Substitutions in a minibinder against a DUF1905 domain-containing protein

The target is a DUF1905 domain-containing protein from Bacteroidota.

Target sequence: MATKAIEFSAVIQKNGELNAAFIEFPFSAEELFGKKGQIKIRAVLDTAVEYRGSLVKMRSDCHILGLPQEIRKQLGKTFGDEVIVSLIEDKEERTVNIAEDIAKVFNENPEAKKLFEKMSYTHKKEYIRWIEEAKKPETRESRKSKMINMILDGKKGK

Starting binder sequence: SENLTFEEYEQRVGYYIKKKDYKNLEKVLETAARVMKRKSDDDGGDKEYGNNYLSLMDFLRETRKKLQ

Here is the predicted structure of the unmutated complex.
């Protein structure tokens, strides 16, 4: 439902004595997104500059966005300047490229395919990478079969 | 060090900035940048870490200036 953008203004701050910039996120990211760690986001700064990155905690009690020099250049702004932020959580689903021979094994095993498709990108990638790392064809075939059995046994990734 | 999460690197960065420990800050930033680039390569170059990586490179450059 609520993929409504979160809007706020923030001052570009300096990281101690270093000429490296950040802005603070003035809300509880844990309450808004239900996550404690990094929150992947997309933002538009000053209604014009696109930003893709993560809300992170560094040496502060709140989450921040780092503002690289390139972003500051596009904004035409520096330390002490105010930026208007329109931000949403970035829930972009990443897909795993699945080679044809692996896809065929999944098509032959529909229950495993269904379970695999529900896995996170990271878990899917671990299985696929493990199969792709096989140097010998017979090892590749063995890993494809083992993957199916592991999925059906409830394991998530290799 | 290569198995540290991105959050763990960021916590160390904050600590070393507070302490003005630029020698160790440089080391941790080099490690974080290496880890972030490896994750980007594993994801086919897709850009979760685009602005985060650029921000780390800003930090690294500015830290090295303090060490000169």
């Amino acid at each position: 439902m609520a993929t409504k953008a979160i809007e706020f203004s923030a001052v570009i701050q300096k990281n101690g004595e270093l000429n490296a910039a950040f802005i603070e996120f003035p809300f509880s990211a844990e309450e808004l997104f239900g996550k404690k760690g990094q929150i992947k986001i997309r933002a538009v700064l000053d209604t014009a500059v696109e930003y893709r990155g993560s809300l992170v905690k560094m040496r502060s009690d709140c989450h921040i966005l780092g503002l690289p020099q390139e972003i500051r250049k596009q904004l035409g702004k520096t330390f002490g300047d105010e930026v208007i932020v329109s931000l949403i959580e970035d829930k972009e689903e990443r897909t795993v490229n699945i080679a044809e021979d692996i896809a065929k094994v999944f098509n032959e095993n529909p229950e495993a395919k269904k379970l695999f498709e529900k896995m996170s990108y990271t878990h899917k990638k671990e299985y696929i990478r493990w199969i792709e790392e096989a140097k010998k064809p017979e090892t590749r075939e063995s890993r494809k079969s083992k993957m199916i059995n592991m999925i059906l046994d409830g394991k998530k990734g290799k | 060090s290569e198995n540290l999460t991105f959050e763990e690197y960021e916590q160390r960065v904050g600590y070393y900035i507070k302490k003005k420990d630029y020698k160790n800050l440089e080391k941790v930033l080099e490690t974080a940048a290496r880890v972030m680039k490896r994750k980007s390569d594993d994801d086919g170059g897709d850009k979760e870490y685009g602005n985060n990586y650029l921000s780390l490179m800003d930090f690294l450059r500015e830290t090295r200036k303090k060490l000169q």

Every structure and binding effect described here is a computational prediction, not a measurement.

What verdict would you give glutamate in place of the binder's Lys18? Favourable; predicted binding goes up from the starting design. Lys18, in helix 1, has no lasting contact with the target, whereas glutamate forms a salt bridge with target Arg59. Binder Glu10 also gains a hydrogen bond to the backbone of target Lys57. A negative charge probably suits the neighbourhood of the arginine better than a positive one. This variant becomes the running best.

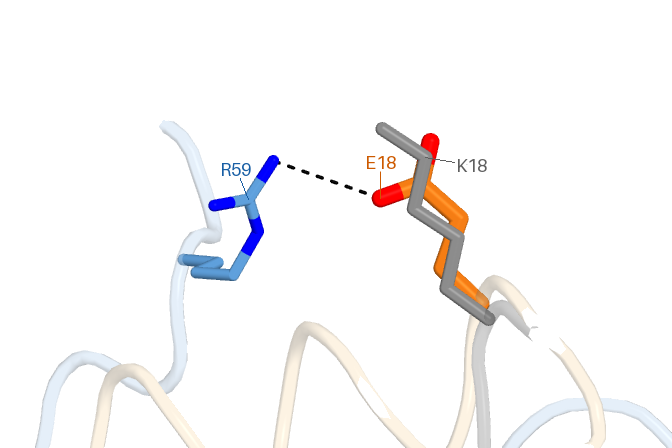
Glutamate (orange) in place of binder Lys18 (gray), with target Arg59 (blue). Each close-up shows one of several predicted models, with close polar atoms joined by dashes; a bond that most other predictions lack is treated as absent in the text.

Were the binder to carry threonine in place of Gly45, how would it fare? It is predicted to be on par with the running best. Neither residue holds a contact with the target from this loop position. Neighbouring binder Asp46 loses its salt bridge with target Arg52, at no evident cost. Glycine stays.

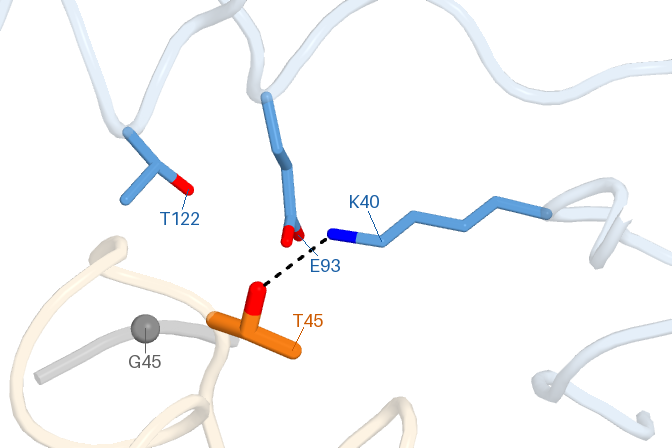
Threonine in place of binder Gly45, with target Lys40, Glu93 and Thr122.

Is binding lower or higher with glutamate in place of the binder's Gly44? Far lower, by prediction, and the variant cannot be placed reliably on the target. Gly44 lies in the same loop and has no steady partner on the target, so contacts do not explain the drop. The loop may need a backbone shape that glycine adopts more easily than other residues. The substitution is dropped.

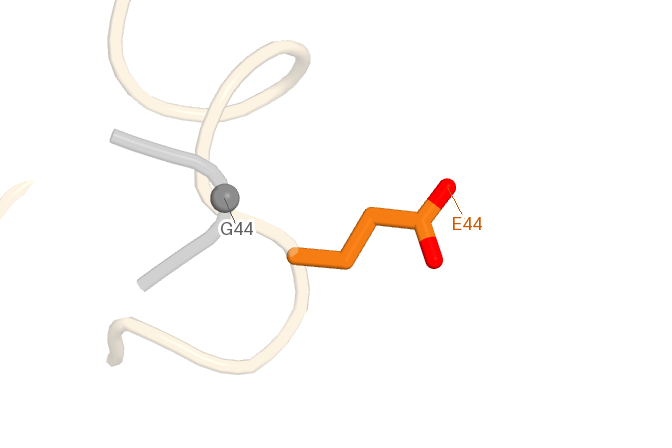
Glutamate in place of binder Gly44, with no target residue near enough to draw.

What does threonine in place of the binder's Glu62 do to binding? It greatly weakens predicted binding. Glu62, in helix 3, rests against target Leu18 and Asn19; with threonine, the binder's position is too uncertain to assign contacts. A short, branched side chain may fail to reach this target loop, and it is also less comfortable in a helix. Glu62 stays.

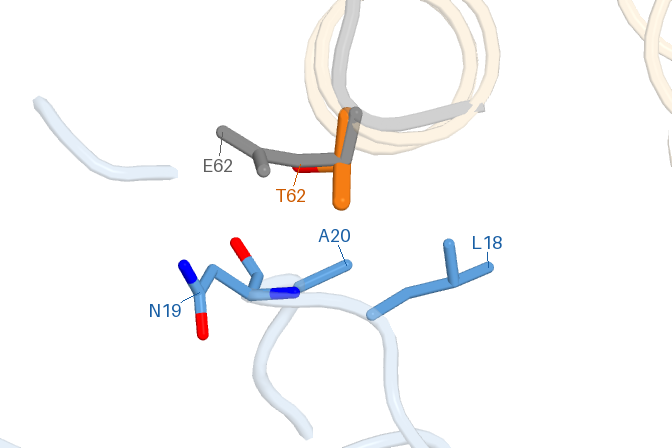
Threonine in place of binder Glu62, laid onto the earlier design's pose, with target Leu18, Asn19 and Ala20.

How would you judge asparagine in place of the binder's Lys66? Very unfavourable; computed binding falls sharply. Near the end of helix 3, Lys66 lies against target Glu17 and Leu18 and forms a salt bridge with the glutamate. The variant has no dependable bound arrangement. Asparagine lacks both the charge and the long carbon chain of lysine, and either loss could matter. Lysine is retained.

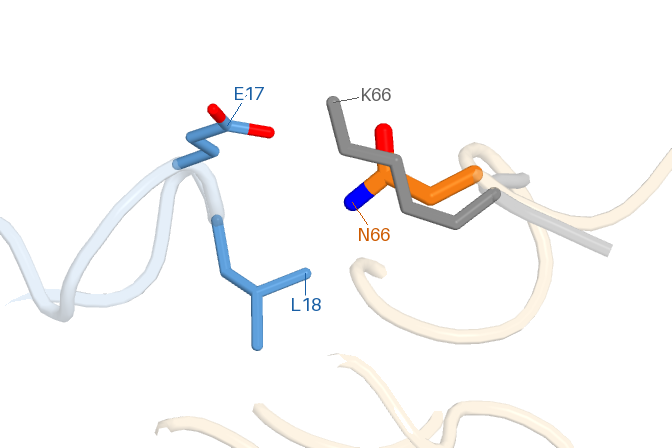
Asparagine in place of binder Lys66, laid onto the earlier design's pose, with target Glu17 and Leu18.

How would the binder fare with tryptophan in place of its Ser55? It is expected to bind better than the running best. Serine, in helix 3, touches only target Gly66. Tryptophan spreads across target Met58, Ile64, Gly66 and Pro68 and hydrogen bonds to the backbone of target Ala21. Contacts shift elsewhere too: binder Phe6 and Glu7 gain some, while Glu10 and Lys20 lose some. The larger side chain plausibly covers a nonpolar patch that serine leaves unfilled. This variant is the new running best.

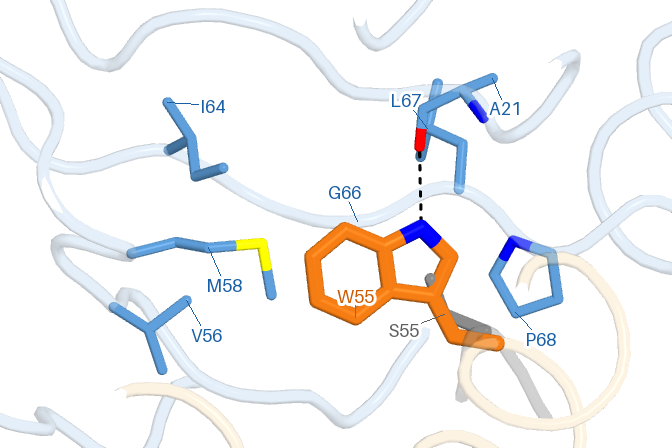
Tryptophan in place of binder Ser55, with target residues including Ala21, Met58, Ile64, Gly66 and Pro68.

Does binding fall or rise with aspartate in place of the binder's Tyr15? It is predicted to fall. The tyrosine, in helix 1, leans on target Arg59, and aspartate replaces that contact with a salt bridge. An aromatic ring offers arginine a broad surface, which may be worth more than another negative charge when binder Glu18 is already nearby. Tyr15 stays.

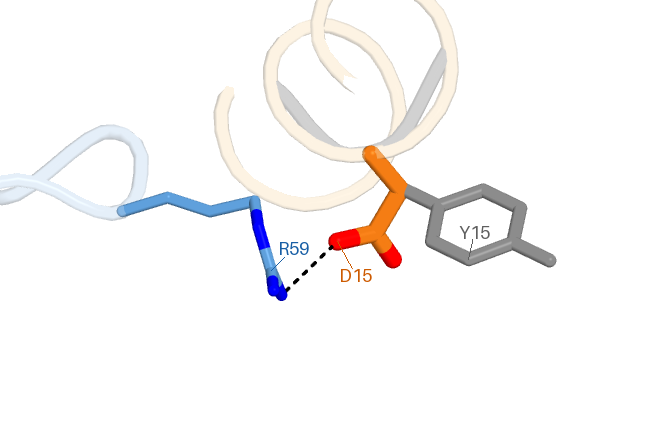
Aspartate in place of binder Tyr15, with the old binder laid onto the new pose beside target Arg59.

What effect does histidine in place of the binder's Glu62 have? It weakens modelled binding severely. In the running best, Glu62 touches target Leu18 and Asn19 and hydrogen bonds to the backbone of that asparagine. Histidine, like threonine before it, leaves the complex without a trustworthy structure. Such different replacements faring alike suggests that the site depends on glutamate's particular reach and hydrogen bonding, so it is kept.

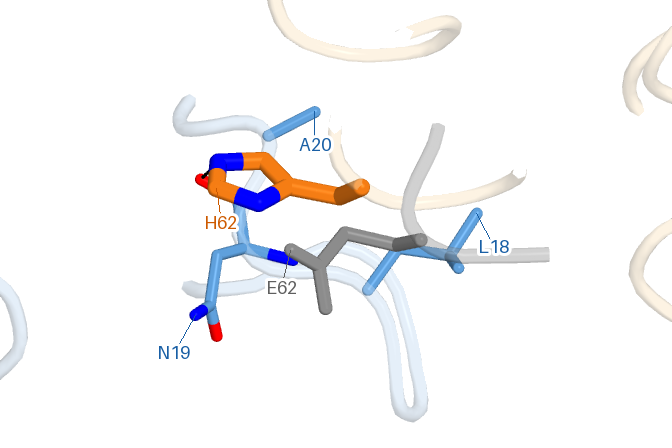
Histidine in place of binder Glu62, with target Leu18, Asn19 and Ala20.

What is your verdict on leucine in place of the binder's Asp43? Favourable; predicted binding improves. Asp43, in helix 2, only grazes target Lys125, while leucine settles against target Tyr121. A nonpolar side chain is probably the better partner for that ring. Binder Lys39 also meets target Thr122 and binder Glu48 gains a salt bridge with target Arg94, although binder Arg38 comes near the like charge of target Arg129. Leu43 joins the running best.

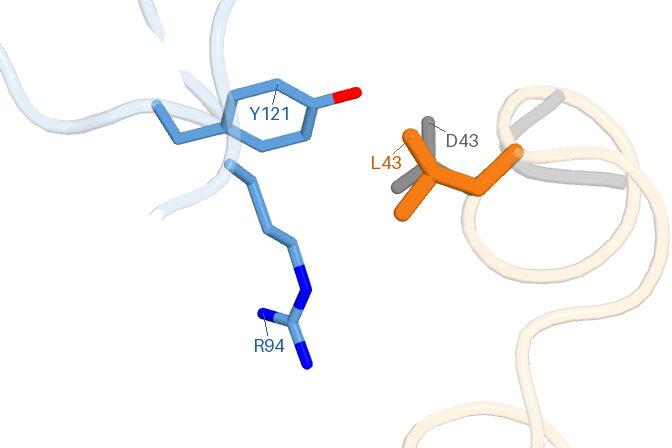
Leucine in place of binder Asp43, with the old binder laid onto the new pose beside target Arg94 and Tyr121.

Were the binder to carry leucine in place of Phe59, how would it compare? It is predicted to do worse than the running best. From helix 3, phenylalanine reaches target Asn15, Leu18, Ala20 and Met58, of which leucine keeps only Asn15 and Ala20. Other contacts come and go, but the likeliest explanation is that the smaller side chain cannot span the nonpolar surface the ring covers. Phe59 stays.

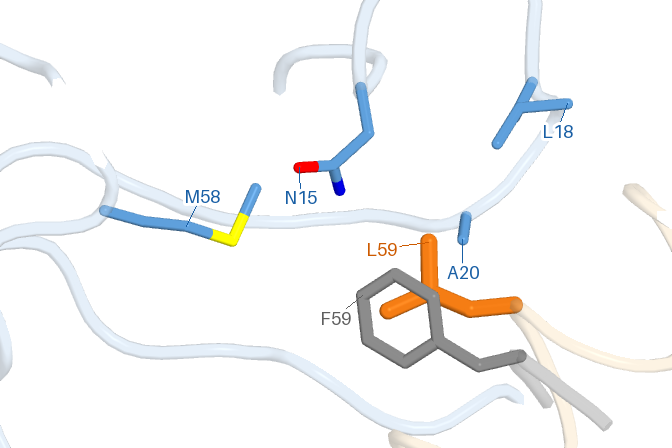
Leucine in place of binder Phe59, with target Asn15, Leu18, Ala20 and Met58.

Is binding lower or higher with valine in place of the binder's Glu10? Higher, as computed. Both residues sit in helix 1 against target Val56 and Met58. Valine gives up a hydrogen bond to the backbone of that methionine, but presumably suits these nonpolar neighbours better than a charged group does. Among other shifts, binder Glu7 and Gln11 gain hydrogen bonds to the backbone of target Lys57, while contacts with target Thr122 are lost. Val10 is carried forward.

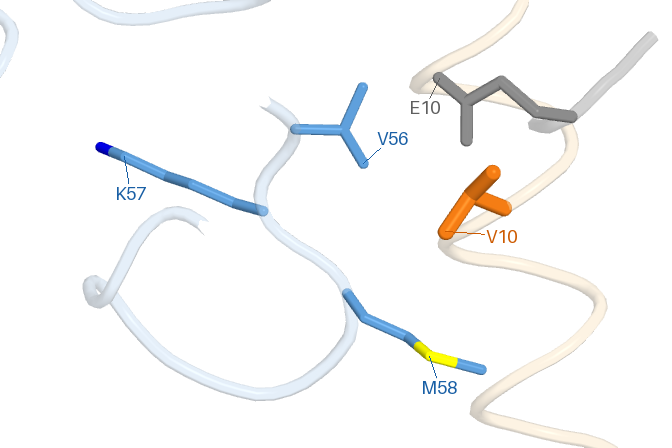
Valine in place of binder Glu10, with target Val56, Lys57 and Met58.

What does isoleucine in place of the binder's Trp55 do to binding? Nothing notable; predicted binding holds steady. Isoleucine still touches target Gly66 and Pro68, but loses target Ile64 and Leu67 and the hydrogen bond to target Ala21. The earlier gain over serine may therefore owe more to nonpolar bulk near the proline than to anything unique to tryptophan. The running best keeps Trp55.

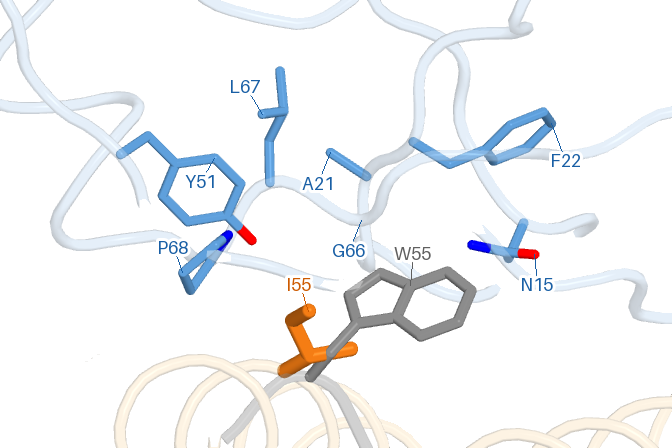
Isoleucine in place of binder Trp55, with target residues including Ala21, Gly66, Leu67 and Pro68.

How would you rate tryptophan in place of the binder's Tyr22? Neutral; modelled binding is flat. Tyrosine, in helix 2, hydrogen bonds to target Glu17, whereas tryptophan lies against target Glu17 and Leu18. The added surface contact seems roughly to balance the lost bond. Tyr22 remains.

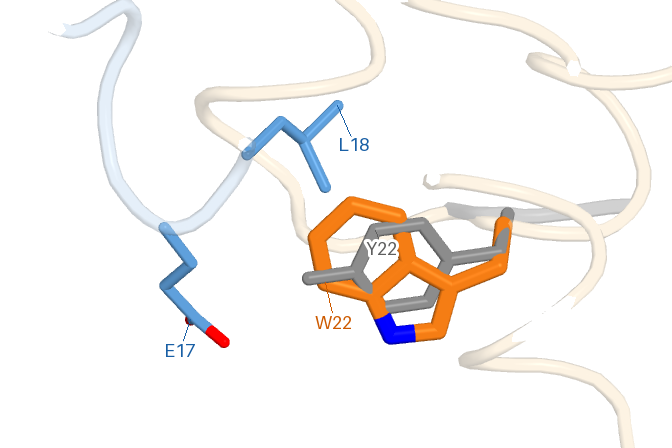
Tryptophan in place of binder Tyr22, with target Glu17 and Leu18.

How would the binder fare with aspartate in place of its Gln11? About as well as the running best, by prediction. Gln11, in helix 1, touches target Met58 and hydrogen bonds to the backbone of target Lys57. Aspartate trades these for a salt bridge with target Arg59, and binder Glu7 loses its hold on target Val56 and Lys57. The gains and losses appear to cancel, and Gln11 stays.

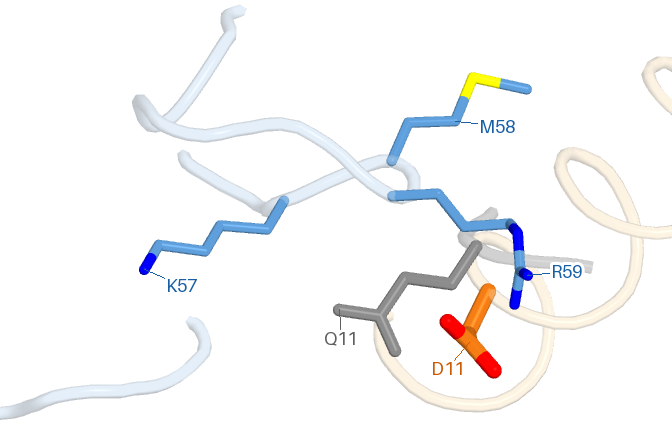
Aspartate in place of binder Gln11, with target Lys57, Met58 and Arg59.

Is binding lower or higher with tyrosine in place of the binder's Leu25? It is predicted to be lower. Leu25, in helix 2, only brushes target Leu18, and tyrosine makes fuller contact with it. However, binder Glu62 loses both its contact with that leucine and its hydrogen bond to the backbone of target Asn19. The bulkier ring may disturb this sensitive part of the interface. The substitution is not kept.

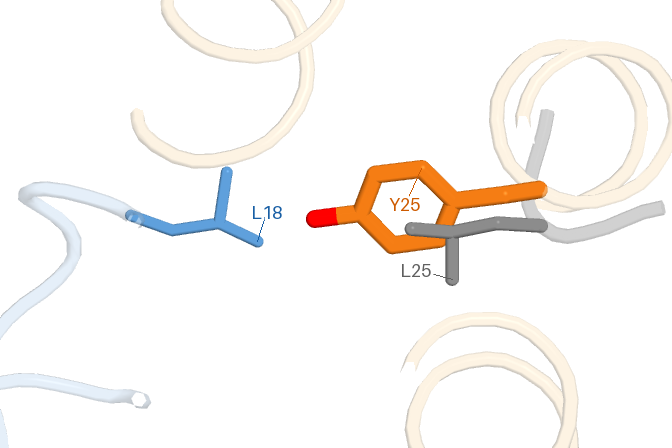
Tyrosine in place of binder Leu25, with target Leu18.

What happens to binding with alanine in place of the binder's Glu7? Very little; computed binding is about the same. Glu7, in helix 1, touches target Gly37, Gln38 and Val56 and hydrogen bonds with target Gln38 and Lys57. Alanine retains only the contact with Gln38, including a hydrogen bond from its own backbone. The glutamate side chain thus seems to add little overall. The running best is unchanged.

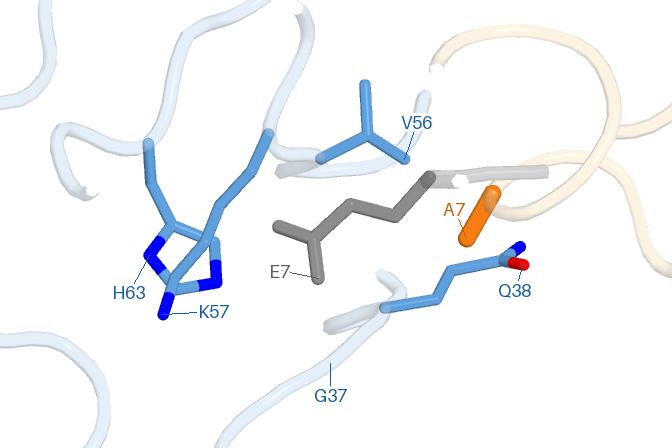
Alanine in place of binder Glu7, with target Gly37, Gln38, Val56, Lys57 and His63.

What verdict would you give glutamate in place of the binder's Thr63? Unfavourable; predicted binding goes down. Either residue, in helix 3, merely skims target Leu18. With glutamate, though, binder Glu62 loses its hydrogen bond to the backbone of target Asn19, and binder Lys66 loses contact with target Leu18. The added charge may unsettle these neighbours. Thr63 stays.

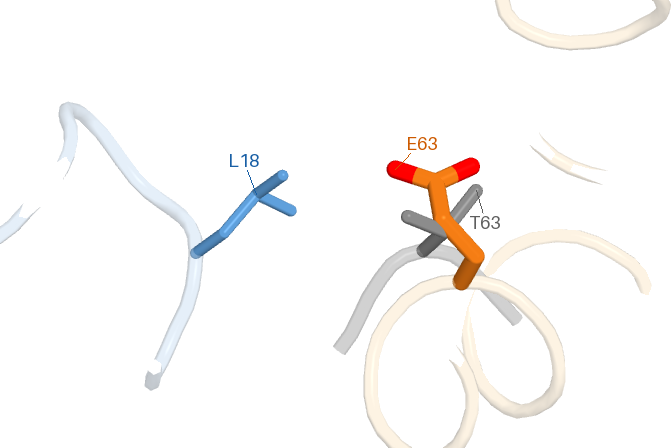
Glutamate in place of binder Thr63, with target Leu18.

The best design overall carries valine in place of Glu10, glutamate in place of Lys18, leucine in place of Asp43 and tryptophan in place of Ser55. It is predicted to bind far better than the starting design, and its interface is modelled with confidence.

Final binder sequence: SENLTFEEYVQRVGYYIEKKDYKNLEKVLETAARVMKRKSDDLGGDKEYGNNYLWLMDFLRETRKKLQ

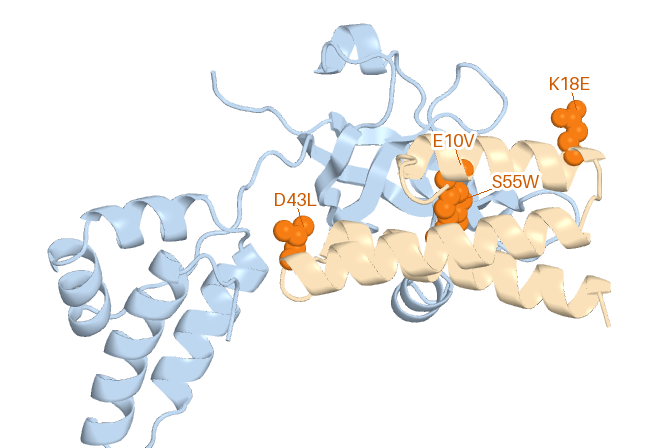
The whole final complex, with the target pale blue, the binder pale orange and the side chains that differ from the start as orange spheres.

Against this target, the predictions favour an interface carried mainly by binder helices 1 and 3, with nonpolar side chains facing nonpolar patches. Binder position 55 does well with tryptophan or isoleucine over target Gly66 and Pro68, and position 59 prefers phenylalanine to leucine beside target Ala20 and Met58. Valine at binder position 10, against target Val56 and Met58, and leucine at position 43, against target Tyr121, each outdo an acidic residue.

Among polar contacts, the predictions favour binder Glu62 at the backbone of target Asn19, binder Lys66 paired with target Glu17, and binder Glu18 and the ring of Tyr15 at target Arg59. Binder positions 7, 11, 22 and 45 tolerate the substitutions tried. The changes to avoid in the binder are threonine or histidine at 62, asparagine at 66 and glutamate in place of the loop's Gly44, followed by aspartate at 15, tyrosine at 25 and glutamate at 63. A new salt bridge or a larger contact needs to be weighed against whatever it displaces.